Student: The target is a polyhydroxyalkanoic acid system family protein from Gammaproteobacteria.

Target sequence: MADIQLSKSHQMTQQEARSKVDELTQQLETDLGLSTKWLDDNRLSFERSGAKGLITLQEQQVTVEVKLGFLLKAMKGTIEKELEKSLTQAFS

Starting nanobody, numbered sequentially: DVQLQESGGGLVQAGGSLRLSCAASGSLLSMYLVGWWRQAPGKEREFVARISKGGDTALADSVKGRFTISIDSAENTLALQMNRLKPEDTAVYYCFALGRGDYWGQGTQVTVSS

Modelled complex:
Amino acid sequence: MADIQLSKSHQMTQQEARSKVDELTQQLETDLGLSTKWLDDNRLSFERSGAKGLITLQEQQVTVEVKLGFLLKAMKGTIEKELEKSLTQAFS
Amino acid sequence: DVQLQESGGGLVQAGGSLRLSCAASGSLLSMYLVGWWRQAPGKEREFVARISKGGDTALADSVKGRFTISIDSAENTLALQMNRLKPEDTAVYYCFALGRGDYWGQGTQVTVSS
């Protein structure tokens, strides 16, 4: 059960969408220390202390799910707003 | 890594005020979130207040109207102004920063006597 679930529409090809996910996650690795791993062509897992999640690519939609540990749950709303901003900036 | 050190705790009578300060070795303004948590004896650590990247603030319901959180960018310190203190505010207060990792201070004791 995810604490945060976000979806955004996109009109990108799979190659473009995957490239955007790589850019987004590289920025997050730099800023937040996430570890990331592509599970297959369309799913990327990420984690850090206190959070783990999954980005799923579909033809016209990207979905992000995050599970938060105890301490970060208290800041869920703030994390969700910032994640939504980042997702919107990466996918129009 | 970012190192955080709290100061300003102590013993105060109910209704009084204290100002906590947290000095940081790295830029607080570059963190995703900075804030304060507290832990009373026998209880879980609980959220008190935070400032997010971009300046948005939030406080726990139990301290709204009494506590104020701020960053002094020139001094690179995080402050918690605590007014109208109650015995229920007695706890160890921890400075917290979220960036590449979770960074915590060692805590400062606040004791509010009735």

All structures and binding outcomes here are computed predictions, not measurements.

The first variant is L33F/R100L/D102N, in CDR1 and CDR3. I need a binder at least as good as the starting template. Does it clear that bar?

Tutor: Yes, it is predicted to match it. Neither design docks reliably, so no contacts can be assigned, and the template stays.

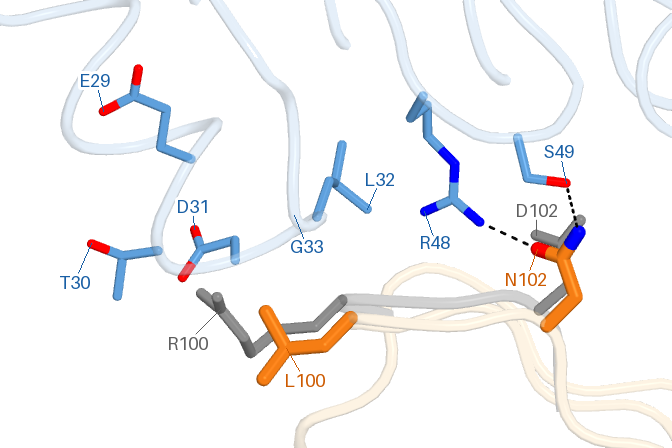
R100L and D102N near target Asp31, Leu32 and Arg48, with old side chains gray, new ones orange and target residues blue. Each close-up shows one of several predicted models, with close polar atoms joined by dashes; only those that persist from model to model count as bonds in the text.

Student: Is binding enhanced by G99W, which replaces a CDR3 glycine with no established contacts?

Tutor: No, predicted binding is diminished. Tryptophan adds bulk and limits flexibility, but without a dependable pose the cause is unclear.

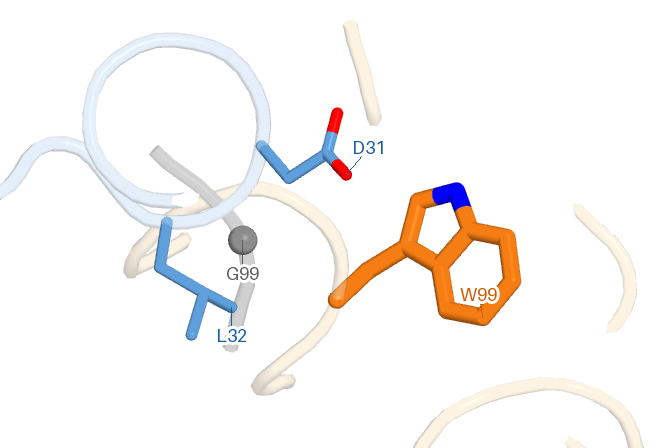
G99W beside target Asp31 and Leu32.

Student: Does Y32H, at a CDR1 position with no assigned partner, improve or worsen binding?

Tutor: It worsens it in the prediction. The ring becomes smaller and more polar, but there is still no trustworthy interface to interpret.

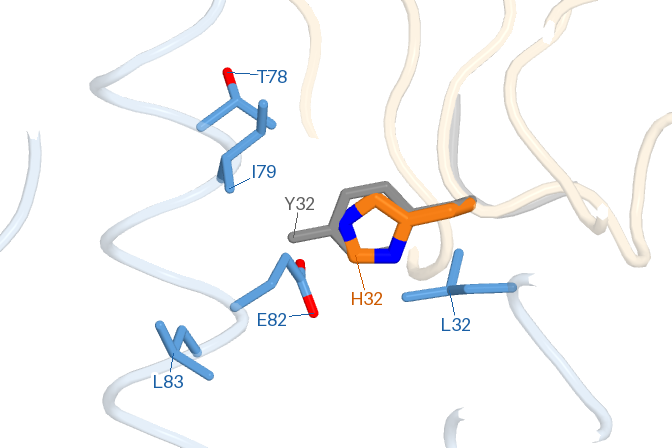
Y32H near target Leu32, Thr78 and Glu82.

Student: The binder's neighboring Leu33 also lacks defined contacts. Is L33Q at least as good as the template?

Tutor: No, it is predicted to fall short. Losing hydrophobic surface may matter, though the docking remains uncertain.

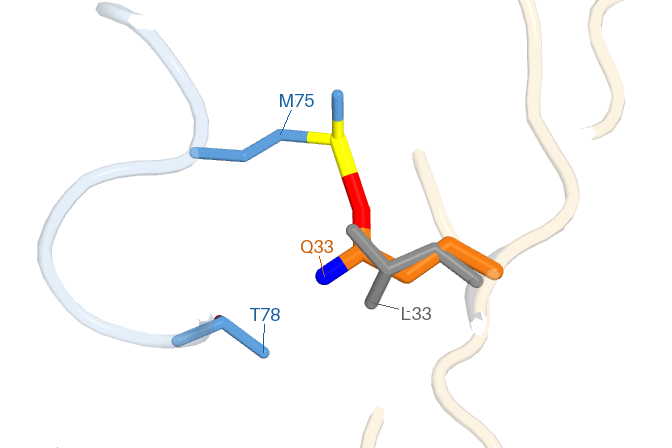
L33Q beside target Met75 and Thr78.

Student: Is binding enhanced by L33E, which puts a charge there?

Tutor: No, it is computed to be diminished, again without a settled pose. Both polar substitutions lose ground, suggesting this position prefers a nonpolar side chain.

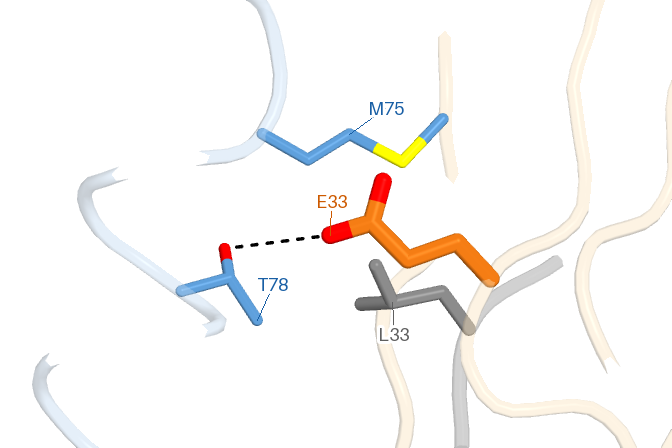
L33E beside target Met75 and Thr78.

Student: Ala58 in CDR2 has no known partner. Can you tell me whether A58D improves or worsens binding?

Tutor: It improves predicted binding and becomes the template. A defined pose appears, with binder Asp58 forming a salt bridge to target Lys81. That charge pair probably helps anchor the nanobody against the helix.

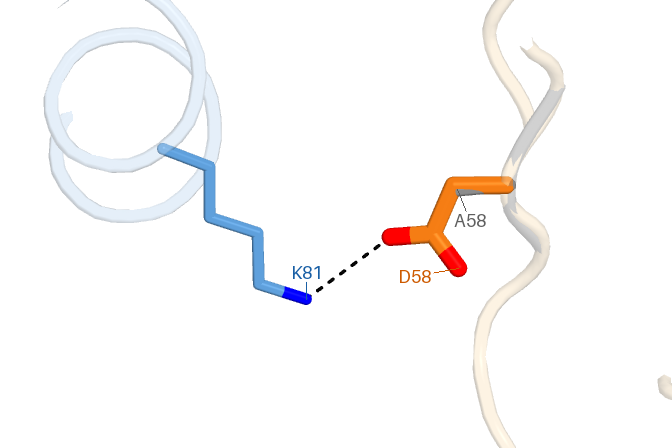
A58D beside target Lys81, with the old binder laid onto the new pose.

Student: Binder Tyr32 now rests against target Leu32 and Glu82, binder Asp56 pairs with target Lys85, and binder Gly99 makes a backbone hydrogen bond to target Arg48. Does Y32R/D56W/G99F at least equal the template?

Tutor: No, it is predicted to fall far short, and the defined pose disappears. Disturbing three contact points may be too much, but no single substitution can be blamed.

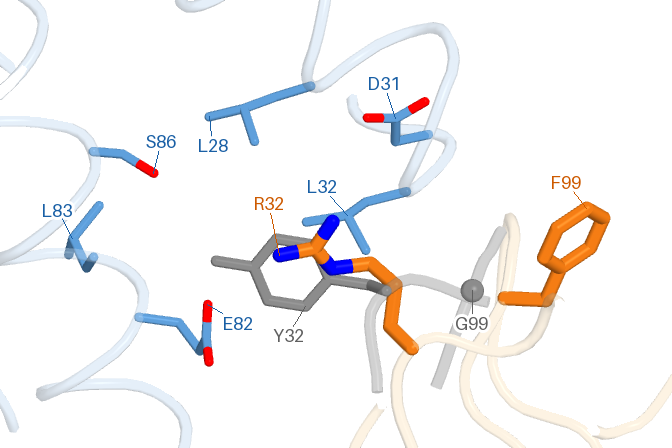
Y32R and G99F near target Asp31, Leu32 and Glu82.

Student: Is binding enhanced by D58K, replacing the aspartate paired with target Lys81?

Tutor: No, modelled binding is greatly diminished, with no reliable docking. Lysine facing lysine likely turns attraction into repulsion, consistent with aspartate beating alanine here.

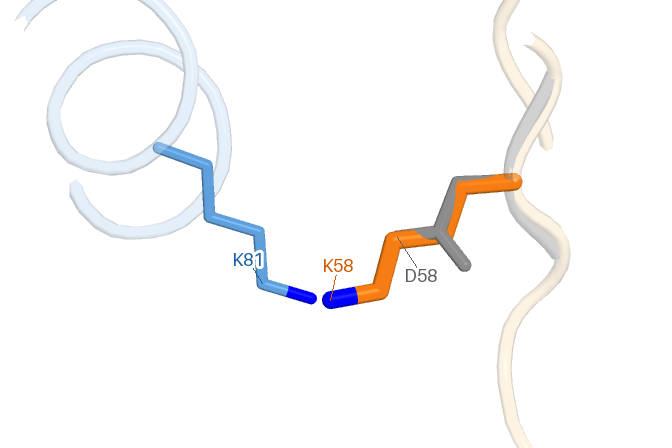
D58K beside target Lys81, with the variant laid onto the earlier design's pose.

Student: Binder Gly55 has no steady contact, while its Gly99 and Asp102 engage target Arg48 through a backbone hydrogen bond and a salt bridge, respectively. Does G55T/G99N/D102I improve or worsen binding?

Tutor: It improves it in the prediction, and all three substitutions enter the template. Thr55 still has no steady partner, Asn99 keeps the backbone bond, and Ile102 nestles against target Leu71 and Leu72.

Elsewhere, binder Tyr32 trades target Glu82 for Asp31, framework Trp37 and Arg45 gain contacts with target Ala74, and binder Ser52 and Arg100 lose hydrogen bonds to target Glu82 and Thr30, respectively. Covering the leucines plausibly helps, though this variant cannot separate the effects.

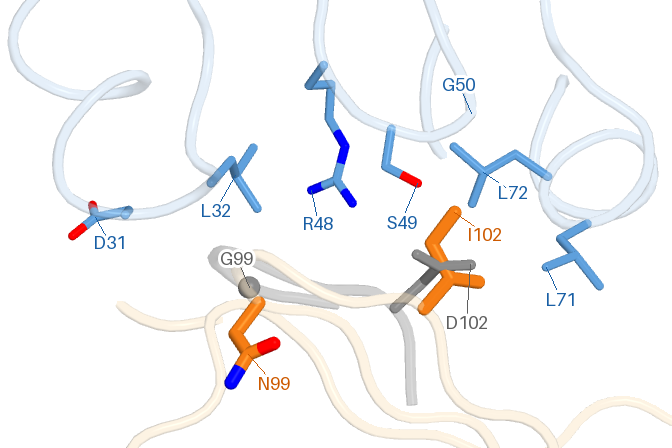
D102I and G99N near target Arg48, Leu71 and Leu72.

Student: Ser52 in CDR2 now only grazes target Glu82. Does S52L clear the template's bar?

Tutor: Yes, it is predicted to surpass it and becomes the template. Leu52 also just brushes Glu82, so local contacts don't explain the gain. Binder Arg100 regains its bond to the target's Thr30 backbone and binder Arg50 leaves target Thr78, perhaps reflecting a small shift in seating.

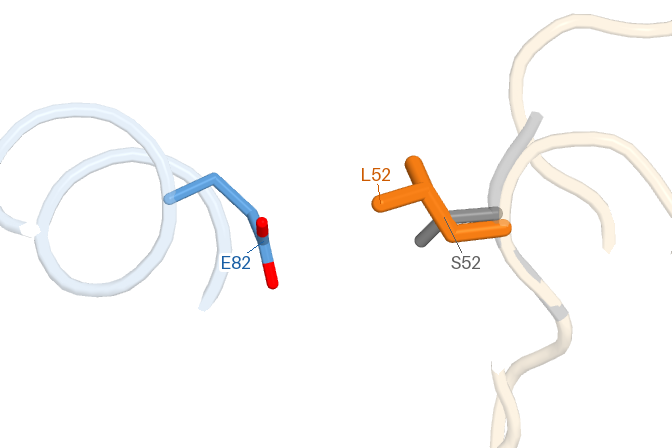
S52L beside target Glu82.

Student: In CDR3, Leu98 lies against target Leu32, and Gly101 skims target Arg48. Binder Arg100 hydrogen-bonds to the backbones of target Glu29 and Thr30, touches target Gly33, and makes a backbone bond to Arg48. Is binding enhanced by L98I/R100K/G101A?

Tutor: No, it is expected to be greatly diminished. Ile98 hardly reaches target Arg48 and Leu72, Lys100 lies against target Leu32 and Gly33 without those hydrogen bonds, and Ala101 still skims Arg48. Binder Tyr32 and Trp37 lose contacts while its Arg45, Phe47 and Arg50 gain others, suggesting the altered loop shifts the whole interface.

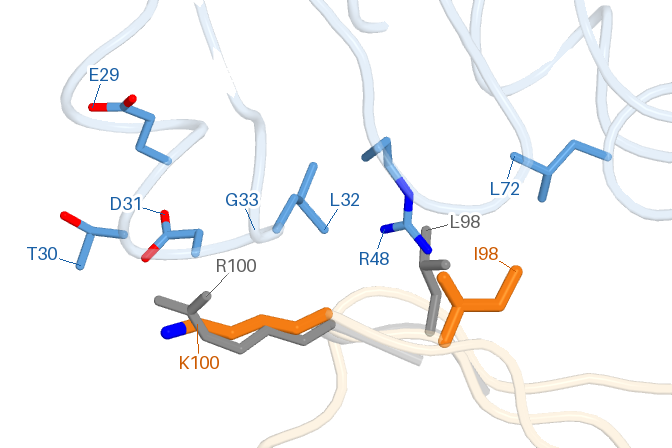
R100K and L98I near target Glu29, Thr30, Leu32 and Arg48.

Student: Binder Ile102 covers target Leu71 and Leu72. Does the reversion I102D improve or worsen binding?

Tutor: It sharply worsens predicted binding. Asp102 restores the salt bridge to target Arg48 and still touches Leu72, but loses Leu71. Hydrophobic coverage of this target loop appears worth more than the charge pair.

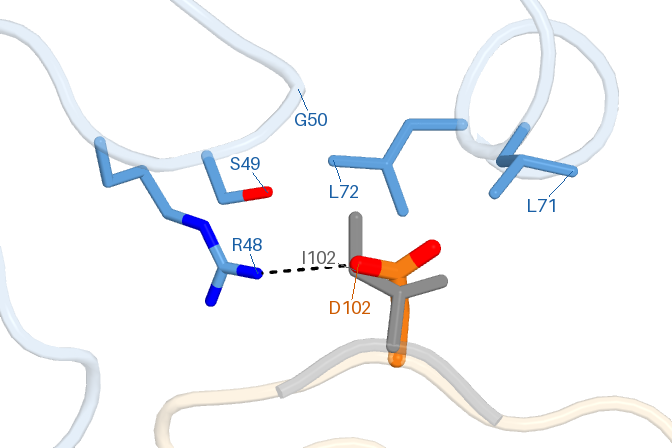
I102D near target Arg48, Leu71 and Leu72.

Student: R100K alone replaces the arginine that bonds to the target's Glu29 and Thr30 backbones. Is it at least as good as the template?

Tutor: Yes, it matches it in the prediction, and the template keeps arginine. Lys100 loses those two bonds but contacts target Leu32 and Gly33 and retains the backbone bond to target Arg48. The triple variant's drop therefore probably involves L98I, G101A or the combination.

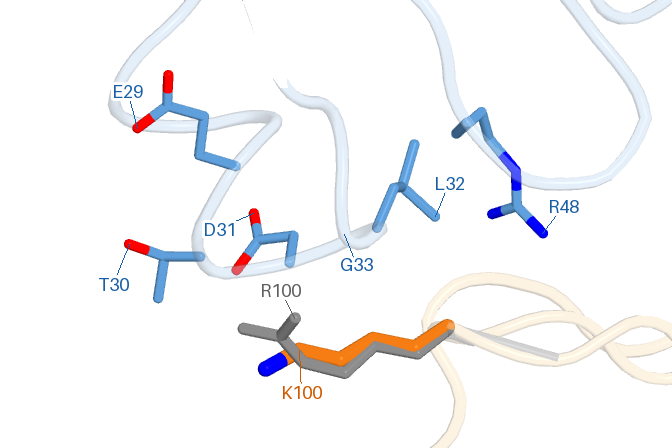
R100K near target Glu29, Thr30, Gly33 and Arg48.

Student: Is binding enhanced by L52R, at the leucine that brushes target Glu82?

Tutor: No, computed binding is diminished, although Arg52 presses against Glu82 and forms a salt bridge. The contacts don't explain this; stripping water from the charges may cost more than pairing them returns.

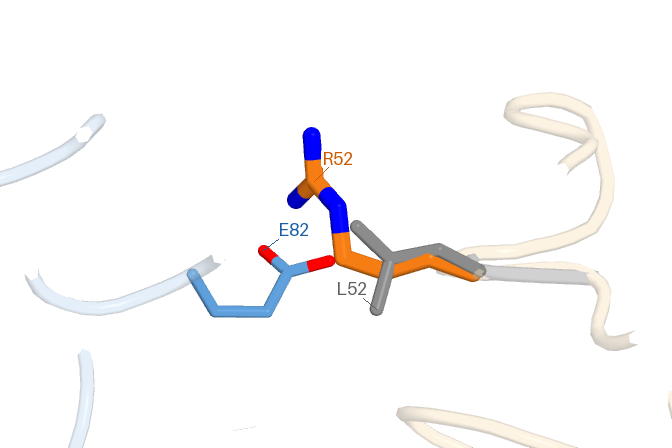
L52R beside target Glu82.

Student: Binder Asn99 makes a backbone hydrogen bond to target Arg48. Does N99P improve or worsen binding?

Tutor: It is predicted to worsen it greatly, leaving no dependable pose. Proline restricts the backbone and lacks an amide hydrogen, so it probably disrupts the shape or bonding of CDR3.

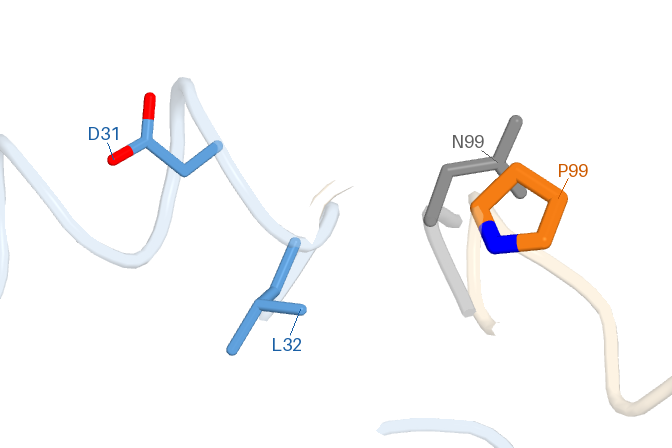
N99P beside target Asp31 and Leu32.

Student: Does N99G, replacing the same asparagine, clear the bar?

Tutor: Yes, it is predicted to match the template, which stays unchanged. Gly99 keeps the bond to target Arg48, though binder Trp37 loses its packing against target Ala74. The backbone seems to matter more here than the asparagine side chain.

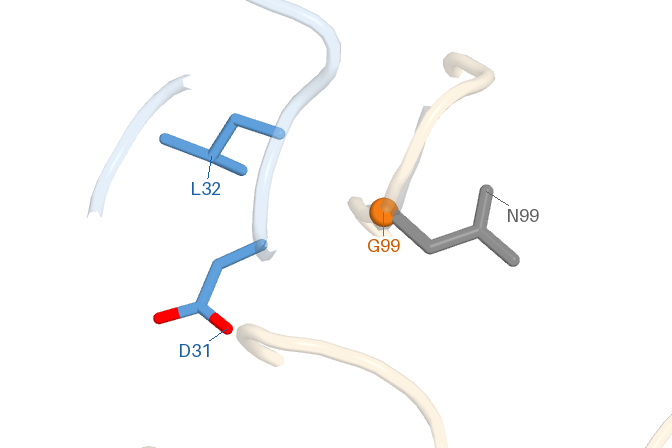
N99G beside target Asp31 and Leu32.

Student: Which design is best overall?

Tutor: The one carrying S52L/G55T/A58D/G99N/D102I. It is predicted to bind far better than the start, with a confidently modelled interface.

Final sequence: DVQLQESGGGLVQAGGSLRLSCAASGSLLSMYLVGWWRQAPGKEREFVARILKGTDTDLADSVKGRFTISIDSAENTLALQMNRLKPEDTAVYYCFALNRGIYWGQGTQVTVSS

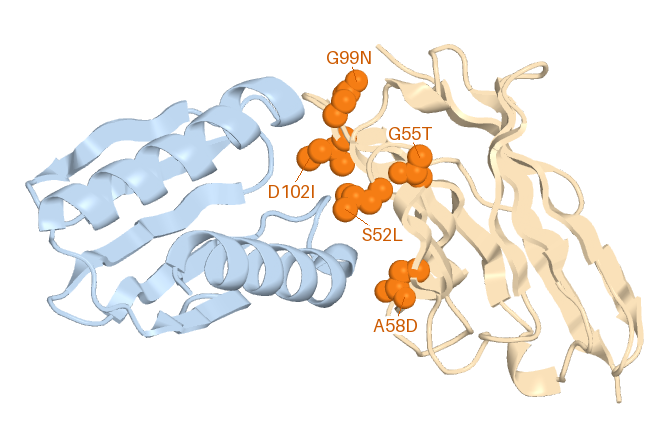
The final complex, with the target pale blue, the binder pale orange and side chains that differ from the start as orange spheres.

Student: What does this target want from a binder?

Tutor: The predictions most clearly favor an acidic residue at binder position 58, facing target Lys81, and a hydrophobic one at 102, covering target Leu71 and Leu72. They also prefer leucine to serine or arginine at 52.

Nonpolar packing carries much of the remaining modelled interface. Binder Tyr32 and Leu98 meet target Leu32, while binder Leu33, Phe96, Trp37 and Trp104 gather along the target's Leu71 to Met75 stretch. Binder Arg50 pairs with target Glu82, though it sits near the like-charged target Lys85. CDR3 makes backbone bonds to target Arg48, accepting asparagine or glycine at 99 and arginine or lysine at 100.

The predictions disfavor lysine at binder position 58, aspartate at 102 and proline at 99. Less certain evidence argues against histidine at 32, polar residues at 33 and large aromatics at 99. They also caution against adding a salt bridge at the expense of hydrophobic packing.